# A minibinder against the strand edge of a universal stress protein

The surface covered by the binder, on a universal stress protein from Betaproteobacteria, centred on a hydrophobic strand near the target's C terminus. On one side lay a helix running into an arginine-bearing loop, and on the other the end of a second helix.

Target sequence: MRKVLVPIDGSENALRALKYAIAQRDVCREPPHLVLVNVQAPIVSGAVKMFLAREQLDDFYGEEGEAALAPARDVAAASGLAMEHHILVGDPAETIAKMAREQACDLIVMGTRGLGTVTGVLLGSVATKVIHLSDRPVLLVK

Starting binder, 71 residues: DNPLSIRIEDGEPLVIPDEDGNVVELGSAGSEVTITDVDDKDKDYFTVTFTQKQKGKTYDHILFMPKKKNQ

Predicted complex (target, then binder):
């Protein structure tokens, strides 16, 4: 296992998934290379697009993506593992699956909500879509 | 149904291969992995539910392995 894609949306679930990926250095023979990905959902309102220049939209996506990534980037940097990060705009699940394929990632590591409830495994909407779209293994972290 | 606990002693990792020969490593020497369920009912993937024990902590995970689509 070499390249591990970790989607980061700013949630504690995403950080838990990242910390799990980092911990695999102690359990696996090869340390992981971390690929952190934040996906910004595109603004689809035609009214908003009419009043904003493309540069203003790109700045907004960059600022929101950077805010979401910053805690995860700090955790990854403290680990000393090789790491890269990306802020992308698109449908979250489609973009995650596409990025994992394009970067030749060996695994996608994602956090979940409410695993182990009375009703069994409860997946978030993005994780459910990624599992069906991905041609790479997906590990859900509790 | 049938939990299977594996202690890895010979330096060979416990892995789950995909159809392309890539592997997901579940653990290496000194770790203990328990597979608690394997489910292949979905057309798009099969699952391996497992726990890892490391430094007194236990982690529960679900690994989704993609299947090749029938063409």
């Amino acid at each position: 296992m070499r390249k591990v894609l970790v989607p980061i949306d700013g949630s504690e679930n995403a950080l838990r998934a990242l910390k799990y990926a980092i911990a695999q250095r102690d359990v696996c023979r090869e340390p992981p290379h971390l690929v952190l990905v934040n996906v910004q959902a595109p603004i689809v309102s035609g009214a908003v697009k009419m009043f904003l220049a493309r540069e203003q939209l790109d700045d907004f996506y960059g600022e929101e993506g950077e805010a979401a990534l910053a805690p995860a980037r700090d955790v990854a940097a403290a680990s000393g593992l090789a790491m890269e990060h990306h802020i992308l705009v698109g449908d979250p699940a489609e973009t995650i699956a596409k990025m994992a394929r394009e970067q030749a990632c060996d695994l996608i590591v994602m956090g979940t909500r409410g695993l182990g409830t009375v009703t069994g495994v409860l997946l978030g909407s993005v994780a459910t879509k990624v599992i069906h779209l991905s041609d790479r293994p997906v590990l859900l972290v509790k | 149904d049938n939990p299977l606990s594996i202690r890895i002693e010979d330096g060979e990792p416990l892995v789950i291969p995909d159809e392309d020969g890539n592997v997901v490593e579940l653990g290496s020497a000194g770790s203990e992995v328990t597979i608690t369920d394997v489910d292949d009912k979905d057309k798009d993937y099969f699952t391996v539910t497992f726990t890892q024990k490391q430094k007194g902590k236990t982690y529960d995970h679900i690994l989704f392995m993609p299947k090749k689509k029938n063409q």

Nothing here was measured: the structures were predicted, and every binding outcome was inferred from them.

At the start, binder I62 and F64 made backbone hydrogen bonds with target L140 and V138, pairing strand with strand. Binder Q52 and Q54 faced the first helix, and E25 met the loop after it. Each step mutated the working design, meaning the best binder up to that point.

## The strand edge and its flanks

Step 1 changed L to M at position 26 and K to A at position 55. L26 had grazed target V27, while K55, in a loop, had no regular partner. Predicted binding was essentially unchanged, and the starting design stayed. M26 reached target L139, but binder E25 lost its hold on target C28 and R29, so gain and loss may have cancelled.

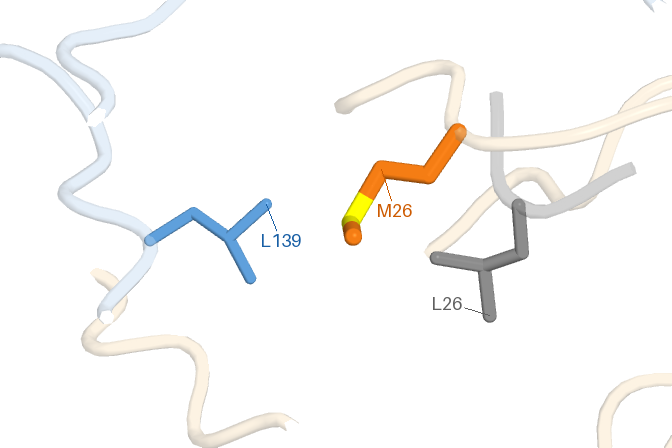
L to M at position 26 near target L139, with the old side chain gray, the new one orange and the target blue. Each close-up shows one of several predicted models, with close polar atoms joined by dashes; the discussion ignores those that don't recur across predictions.

Step 2 combined D to G at position 10, N to D at position 22, F to V at position 64 and K to D at position 69. Only F64 had been firmly engaged, resting against target I131 and L140. The variant underperformed in silico and could not be placed reliably. Losing the ring's hydrophobic surface was one possible cause.

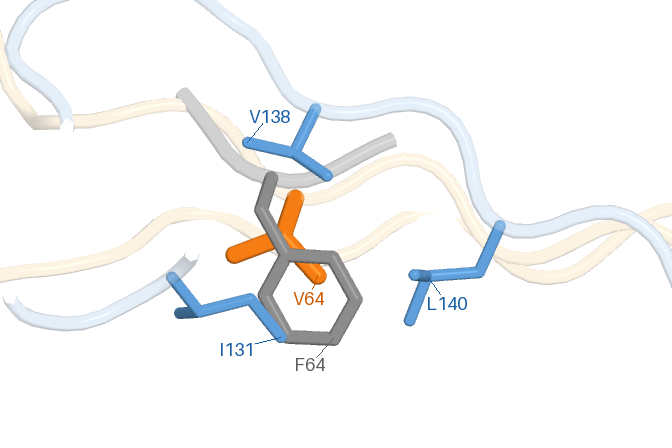
F to V at position 64, with target I131, V138 and L140.

Step 3 changed Q to Y at position 54, which lay on target V27, and I to K at position 62, whose backbone paired with target L140. This was predicted to impair binding severely. No trustworthy arrangement emerged; a charge may have been costly beside the hydrophobic strand, though the tyrosine could also have contributed.

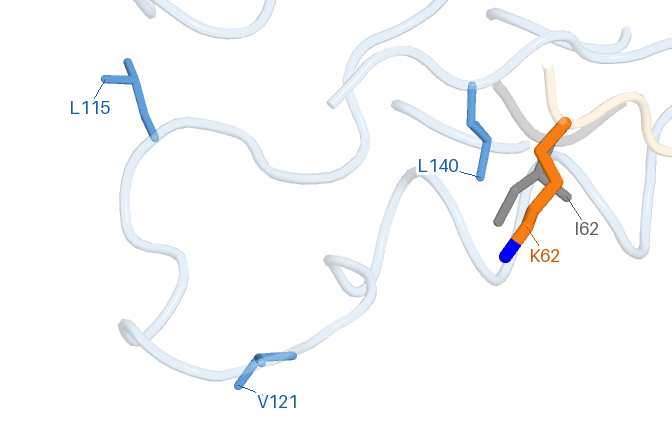
I to K at position 62, with target L115, V121 and L140.

Step 4 paired E to D at position 25 with F to T at position 64. E25 had touched target C28 and hydrogen-bonded to the R29 backbone, while F64 covered target I131 and L140. The pair underperformed badly in silico, leaving the binder's position uncertain. Both side chains became shorter, plausibly loosening both flanks together.

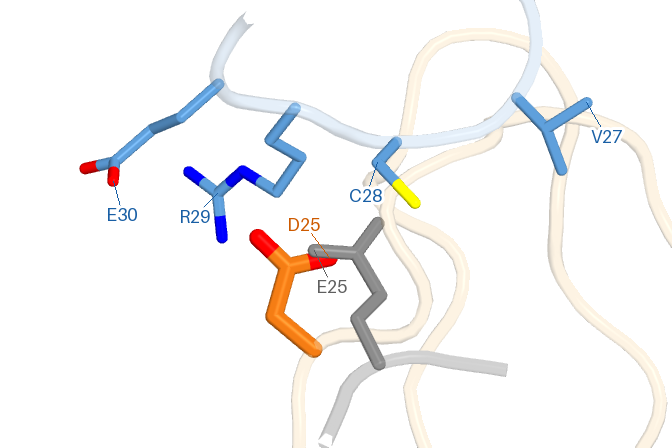
E to D at position 25, overlaid on the earlier design's pose, with target V27, C28, R29 and E30.

Step 5 introduced N to L at position 22, E to L at position 25, Q to R at position 52 and F to Y at position 64. N22 had brushed target R136 and Q52 had hydrogen-bonded to target Y20, while E25 and F64 held their flanks. The set was predicted to diminish binding sharply. Without a dependable model of the complex, no mutation could be singled out.

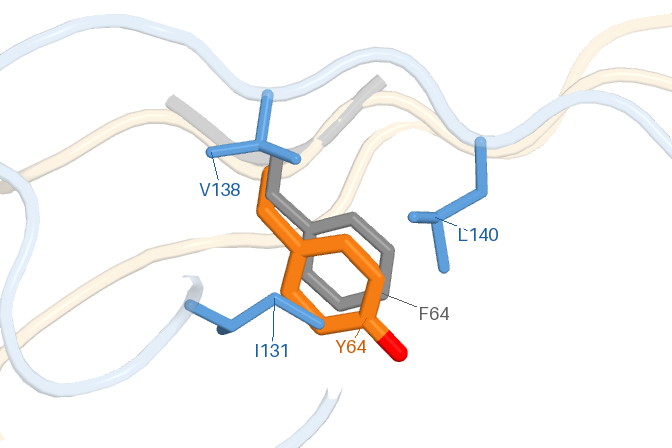
F to Y at position 64, with target I131, V138 and L140.

## The helix face and the arginine loop

Step 6 changed Q to R at position 54, over target V27, and H to A at position 61, against target Y20. The variant outperformed the start by a wide margin in silico and became the working design. R54 kept the V27 contact and hydrogen-bonded to the backbone of target D26. A61 touched target Y20 and L139, and binder Y59 settled onto target Y20 and A23. The small alanine may have let the surfaces close, although its effect was not separated from the arginine's.

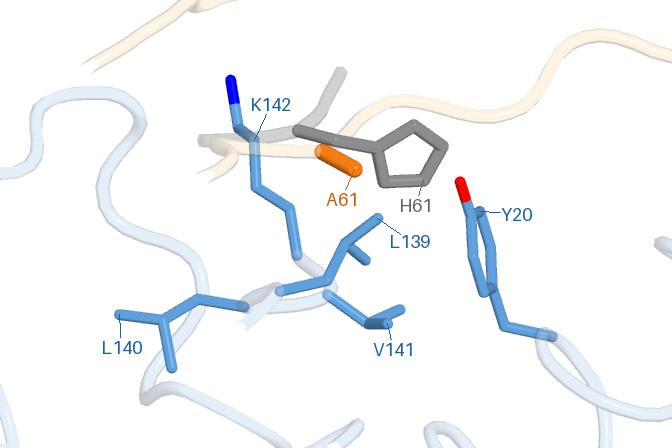
H to A at position 61, with target Y20 and L139 through K142.

Step 7 replaced two aromatics: F to M at position 50, on target L139, and Y to L at position 59, on target Y20, A23 and V27. The mutations were predicted to impair binding and were dropped. L59 kept the same partners, but M50 hardly reached L139, suggesting that a flexible chain covered the strand less well than a ring.

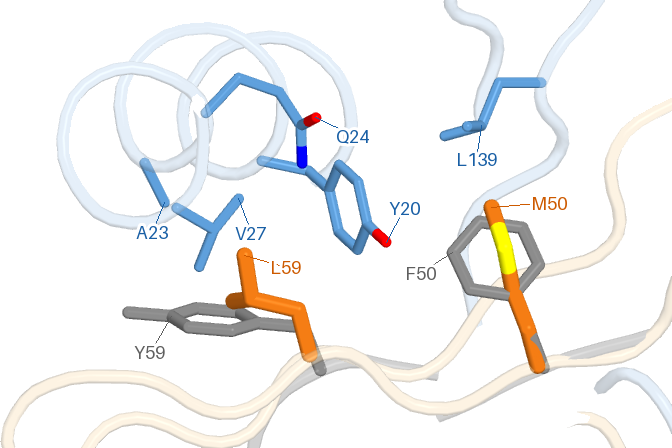
Y to L at position 59 and F to M at position 50, with target Y20, A23, V27 and L139.

Step 8 changed P to Y at position 13, against target R29, and Q to K at position 52, which had hydrogen-bonded to target Y20 and Q24. In silico it underperformed heavily, with no reliable placement. Perhaps lysine, which cannot accept hydrogen bonds through its side chain, sat poorly beside the positive charge of binder R54.

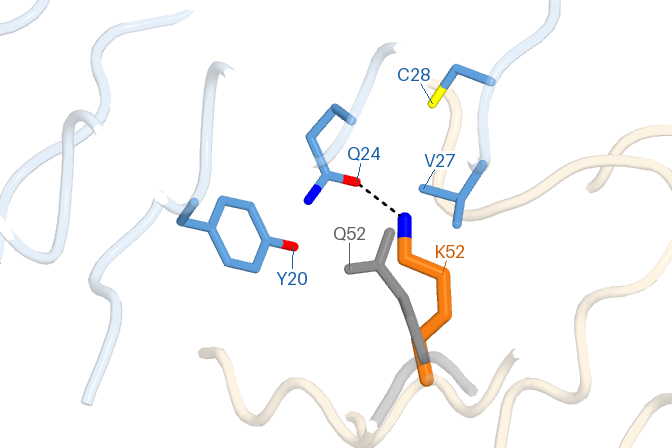
Q to K at position 52, with target Y20, Q24, V27 and C28.

Step 9 again changed P to Y at position 13, beside target R29, now with D to N at position 20, a loop residue without a steady partner. This pair was predicted to improve binding and was carried forward. Y13 lay against target R29, binder E25 gained a salt bridge to that arginine, and binder N22 engaged target D135 and P137. An aromatic ring suits arginine's flat, charged tip, and the result pointed to K52 as the likelier problem in step 8.

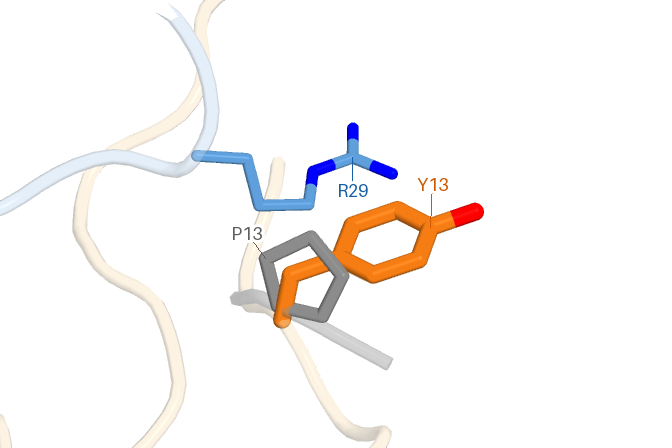
P to Y at position 13, with target R29.

Step 10 changed E to D at position 25, which held target C28 and R29, and L to F at position 26, which skimmed target V27 and C28. The variant greatly underperformed the working design in silico. D25 kept only C28, F26 found no lasting partner, and binder S28 lost its backbone pairing with target V27. Aspartate may have been too short to hold R29, or the new ring may have disturbed the fit.

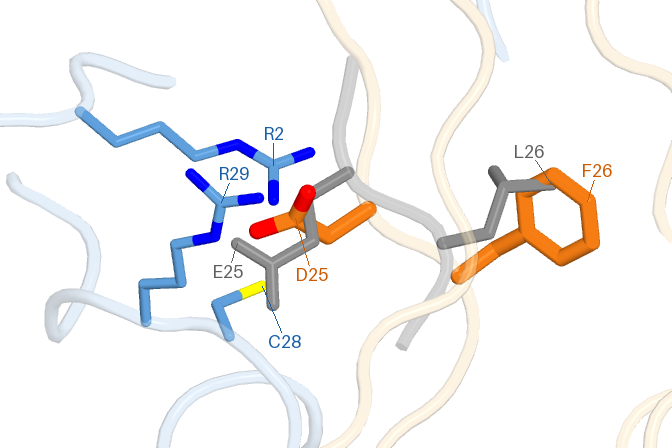
E to D at position 25 and L to F at position 26, with target R2, C28 and R29.

## The paired strands and neighbouring helices

Step 11 made Y to V at position 45, R to G at position 54, I to M at position 62 and K to E at position 69. Y45 had covered target I131 and H132, R54 target D26 and V27, and I62 target V121 and K142; K69 only grazed target H132. Together they were predicted to diminish binding greatly, and the complex was poorly defined. Lost packing and a flexible glycine within a strand were both plausible causes.

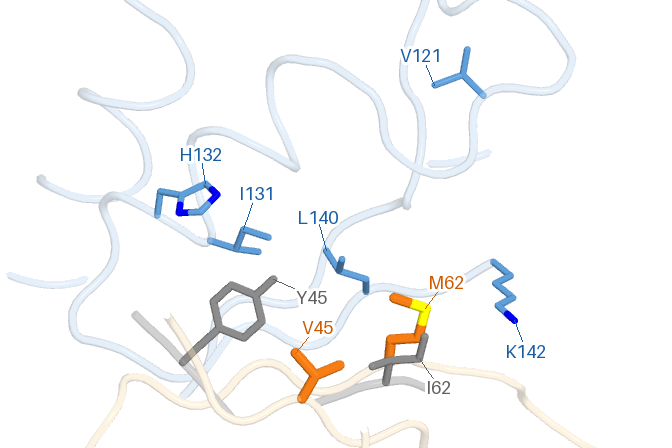
I to M at position 62 and Y to V at position 45, with target V121, I131, H132, L140 and K142.

Step 12 combined E to L at position 25, the partner of target R29, with F to V at position 64, which touched target I131, V138 and L140. It underperformed by a large margin in silico. L25 lost the loop, and V64 kept its backbone bond but packed against I131 alone. Strand pairing apparently could not make up for a missing charge and a smaller hydrophobic surface.

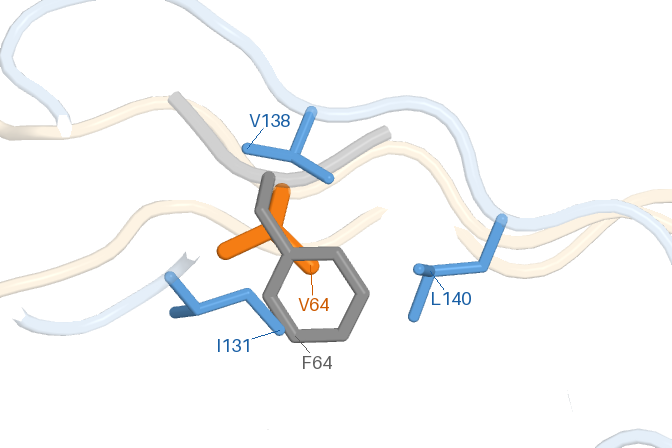
F to V at position 64, with target I131, V138 and L140.

Step 13 changed Q to H at position 52, hydrogen-bonded to target Y20 and Q24, and D to S at position 60, backbone-paired with target K142. The pair was predicted to impair binding strongly. H52 retained only its contact with target V27, and S60 scarcely met the strand's end. Either loss of hydrogen bonding could have mattered.

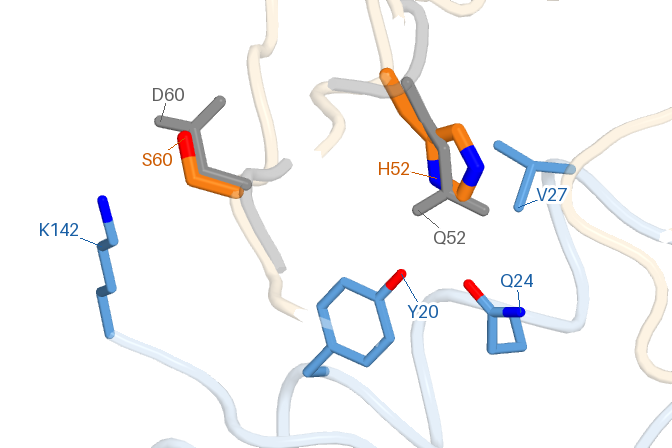
Q to H at position 52 and D to S at position 60, with target Y20, Q24, V27 and K142.

Step 14 made R to L at position 54, over target D26 and V27, and F to Y at position 64, on target I131, V138 and L140. The variant underperformed in silico. L54 spread across target Y20, A23 and V27 but lost the hydrogen bond to D26, while Y64 stopped packing against V138. Hydrophobic contact may not have replaced the polar one, and a hydroxyl may have suited the nonpolar patch poorly.

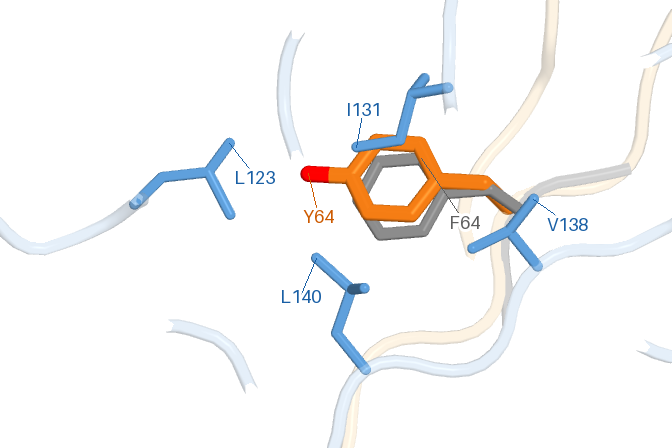
F to Y at position 64, with target L123, I131, V138 and L140.

## The helix face and the periphery

Step 15 combined V to I at position 24, Q to K at position 52, Y to F at position 59 and M to Q at position 65. Binder V24 and M65 had shared target P137, while Q52 and Y59 met target Y20 and V27. These mutations were predicted to diminish binding steeply, and no credible docking remained. K52 again sat beside binder R54, though a polar residue at position 65 might also have hurt.

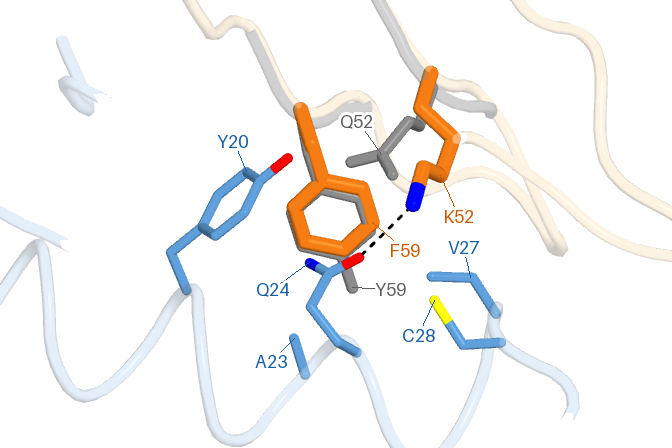
Y to F at position 59 and Q to K at position 52, with target Y20, A23, Q24 and V27.

Step 16 made P to E at position 17, Q to K at position 52, R to Q at position 54 and T to E at position 58. P17 and T58 had no stable contacts; Q52 had bonded to target Y20 and Q24, and R54 to target D26. The set was predicted to boost binding and became the working design. K52 and Q54 both hydrogen-bonded to target Q24, Q54 also reached the target A23 backbone, and binder E9 and D10 formed salt bridges with target R29. Lysine may have been tolerated because the neighbouring arginine was gone, though the added glutamates could also have helped.

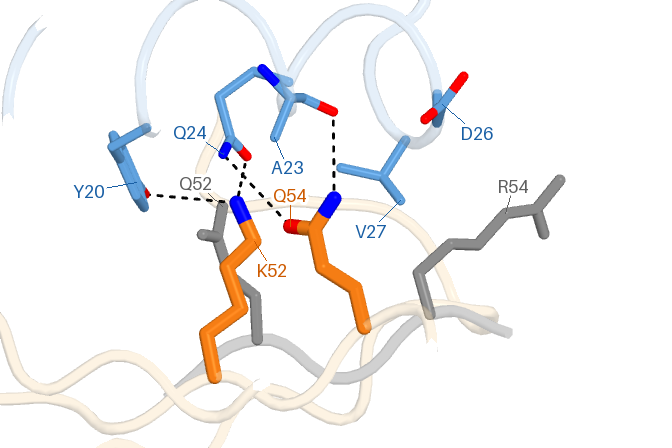
R to Q at position 54 and Q to K at position 52, with target Y20, A23, Q24, D26 and V27.

Step 17 changed R to Y at position 7, in the first strand, and K to D at position 41, in a loop. Neither had touched the target consistently. In silico the variant underperformed severely. The new residues also lacked steady partners, but the binder shifted and its E9 and D10 lost their salt bridges to target R29, suggesting an indirect effect.

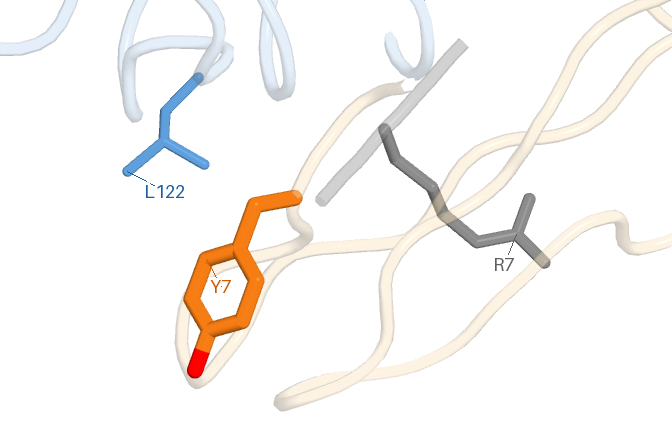
R to Y at position 7, with the old binder overlaid on the new pose and target L122 drawn.

Step 18 paired R to Y at position 7 with K to E at position 57, also without a regular target contact. This was predicted to impair binding greatly. Neither replacement engaged the target, and the same salt bridges vanished. The shared mutation cast suspicion on losing R7, though direct contacts did not explain why.

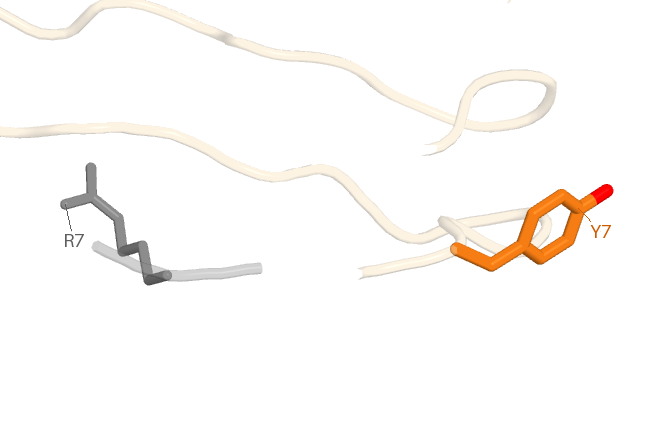
R to Y at position 7, with the old binder overlaid on the new pose and no target residue near enough to draw.

Step 19 changed S to H at position 31, against target V27, and Q to E at position 54, bonded to target A23 and Q24. It underperformed in silico and was set aside. H31 stayed on V27, but E54 only brushed A23. A likely reason was that charged glutamate cannot donate a hydrogen bond to a backbone carbonyl as glutamine can.

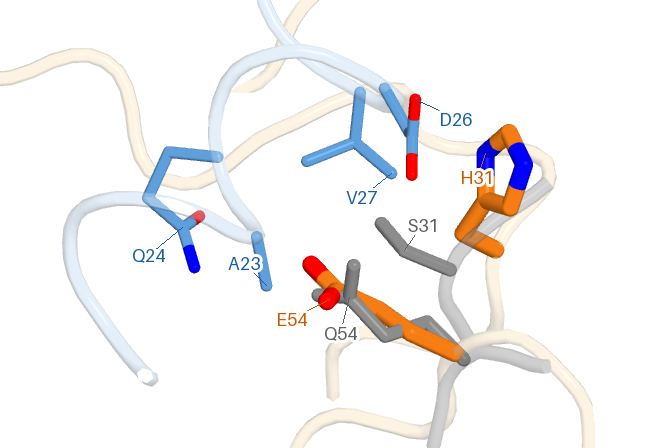
Q to E at position 54 and S to H at position 31, with target A23, Q24, D26 and V27.

## The interface as a whole

The best design came from step 16 and far outperformed the start in silico. It carried Y13, E17, N20, K52, E58 and A61, with position 54 back at glutamine.

Final binder: DNPLSIRIEDGEYLVIEDENGNVVELGSAGSEVTITDVDDKDKDYFTVTFTKKQKGKEYDAILFMPKKKNQ

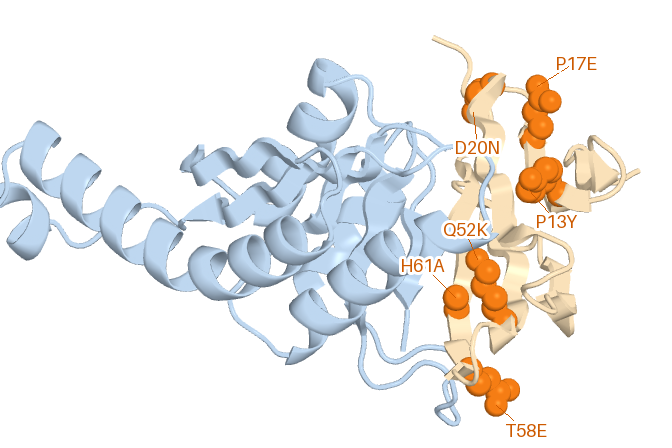
The final complex, with the target pale blue, the binder pale orange and side chains that differ from the start as orange spheres.

Because mutations always came in groups, preferences at single positions remained inferences. The predictions favored a binder strand, positions 60 to 64, paired with target V138, L140 and K142, with small alanine at 61, hydrophobic isoleucine at 62 and phenylalanine at 64. Around it they favored retaining aromatics at 45 and 50, over target I131 and L139, and nonpolar residues at 24 and 65 on target P137.

Near target R29, they favored full-length glutamate at 25, tyrosine at 13 and acidic residues at 9 and 10. Along the helix they favored hydrogen-bond donors at 52 and 54, with only one positively charged. Designs fared worse in the predictions when they shortened or neutralized E25, replaced F64, put a charge at 62 or an acid at 54, or exchanged R7 for tyrosine, even though that arginine had no steady contact with the target.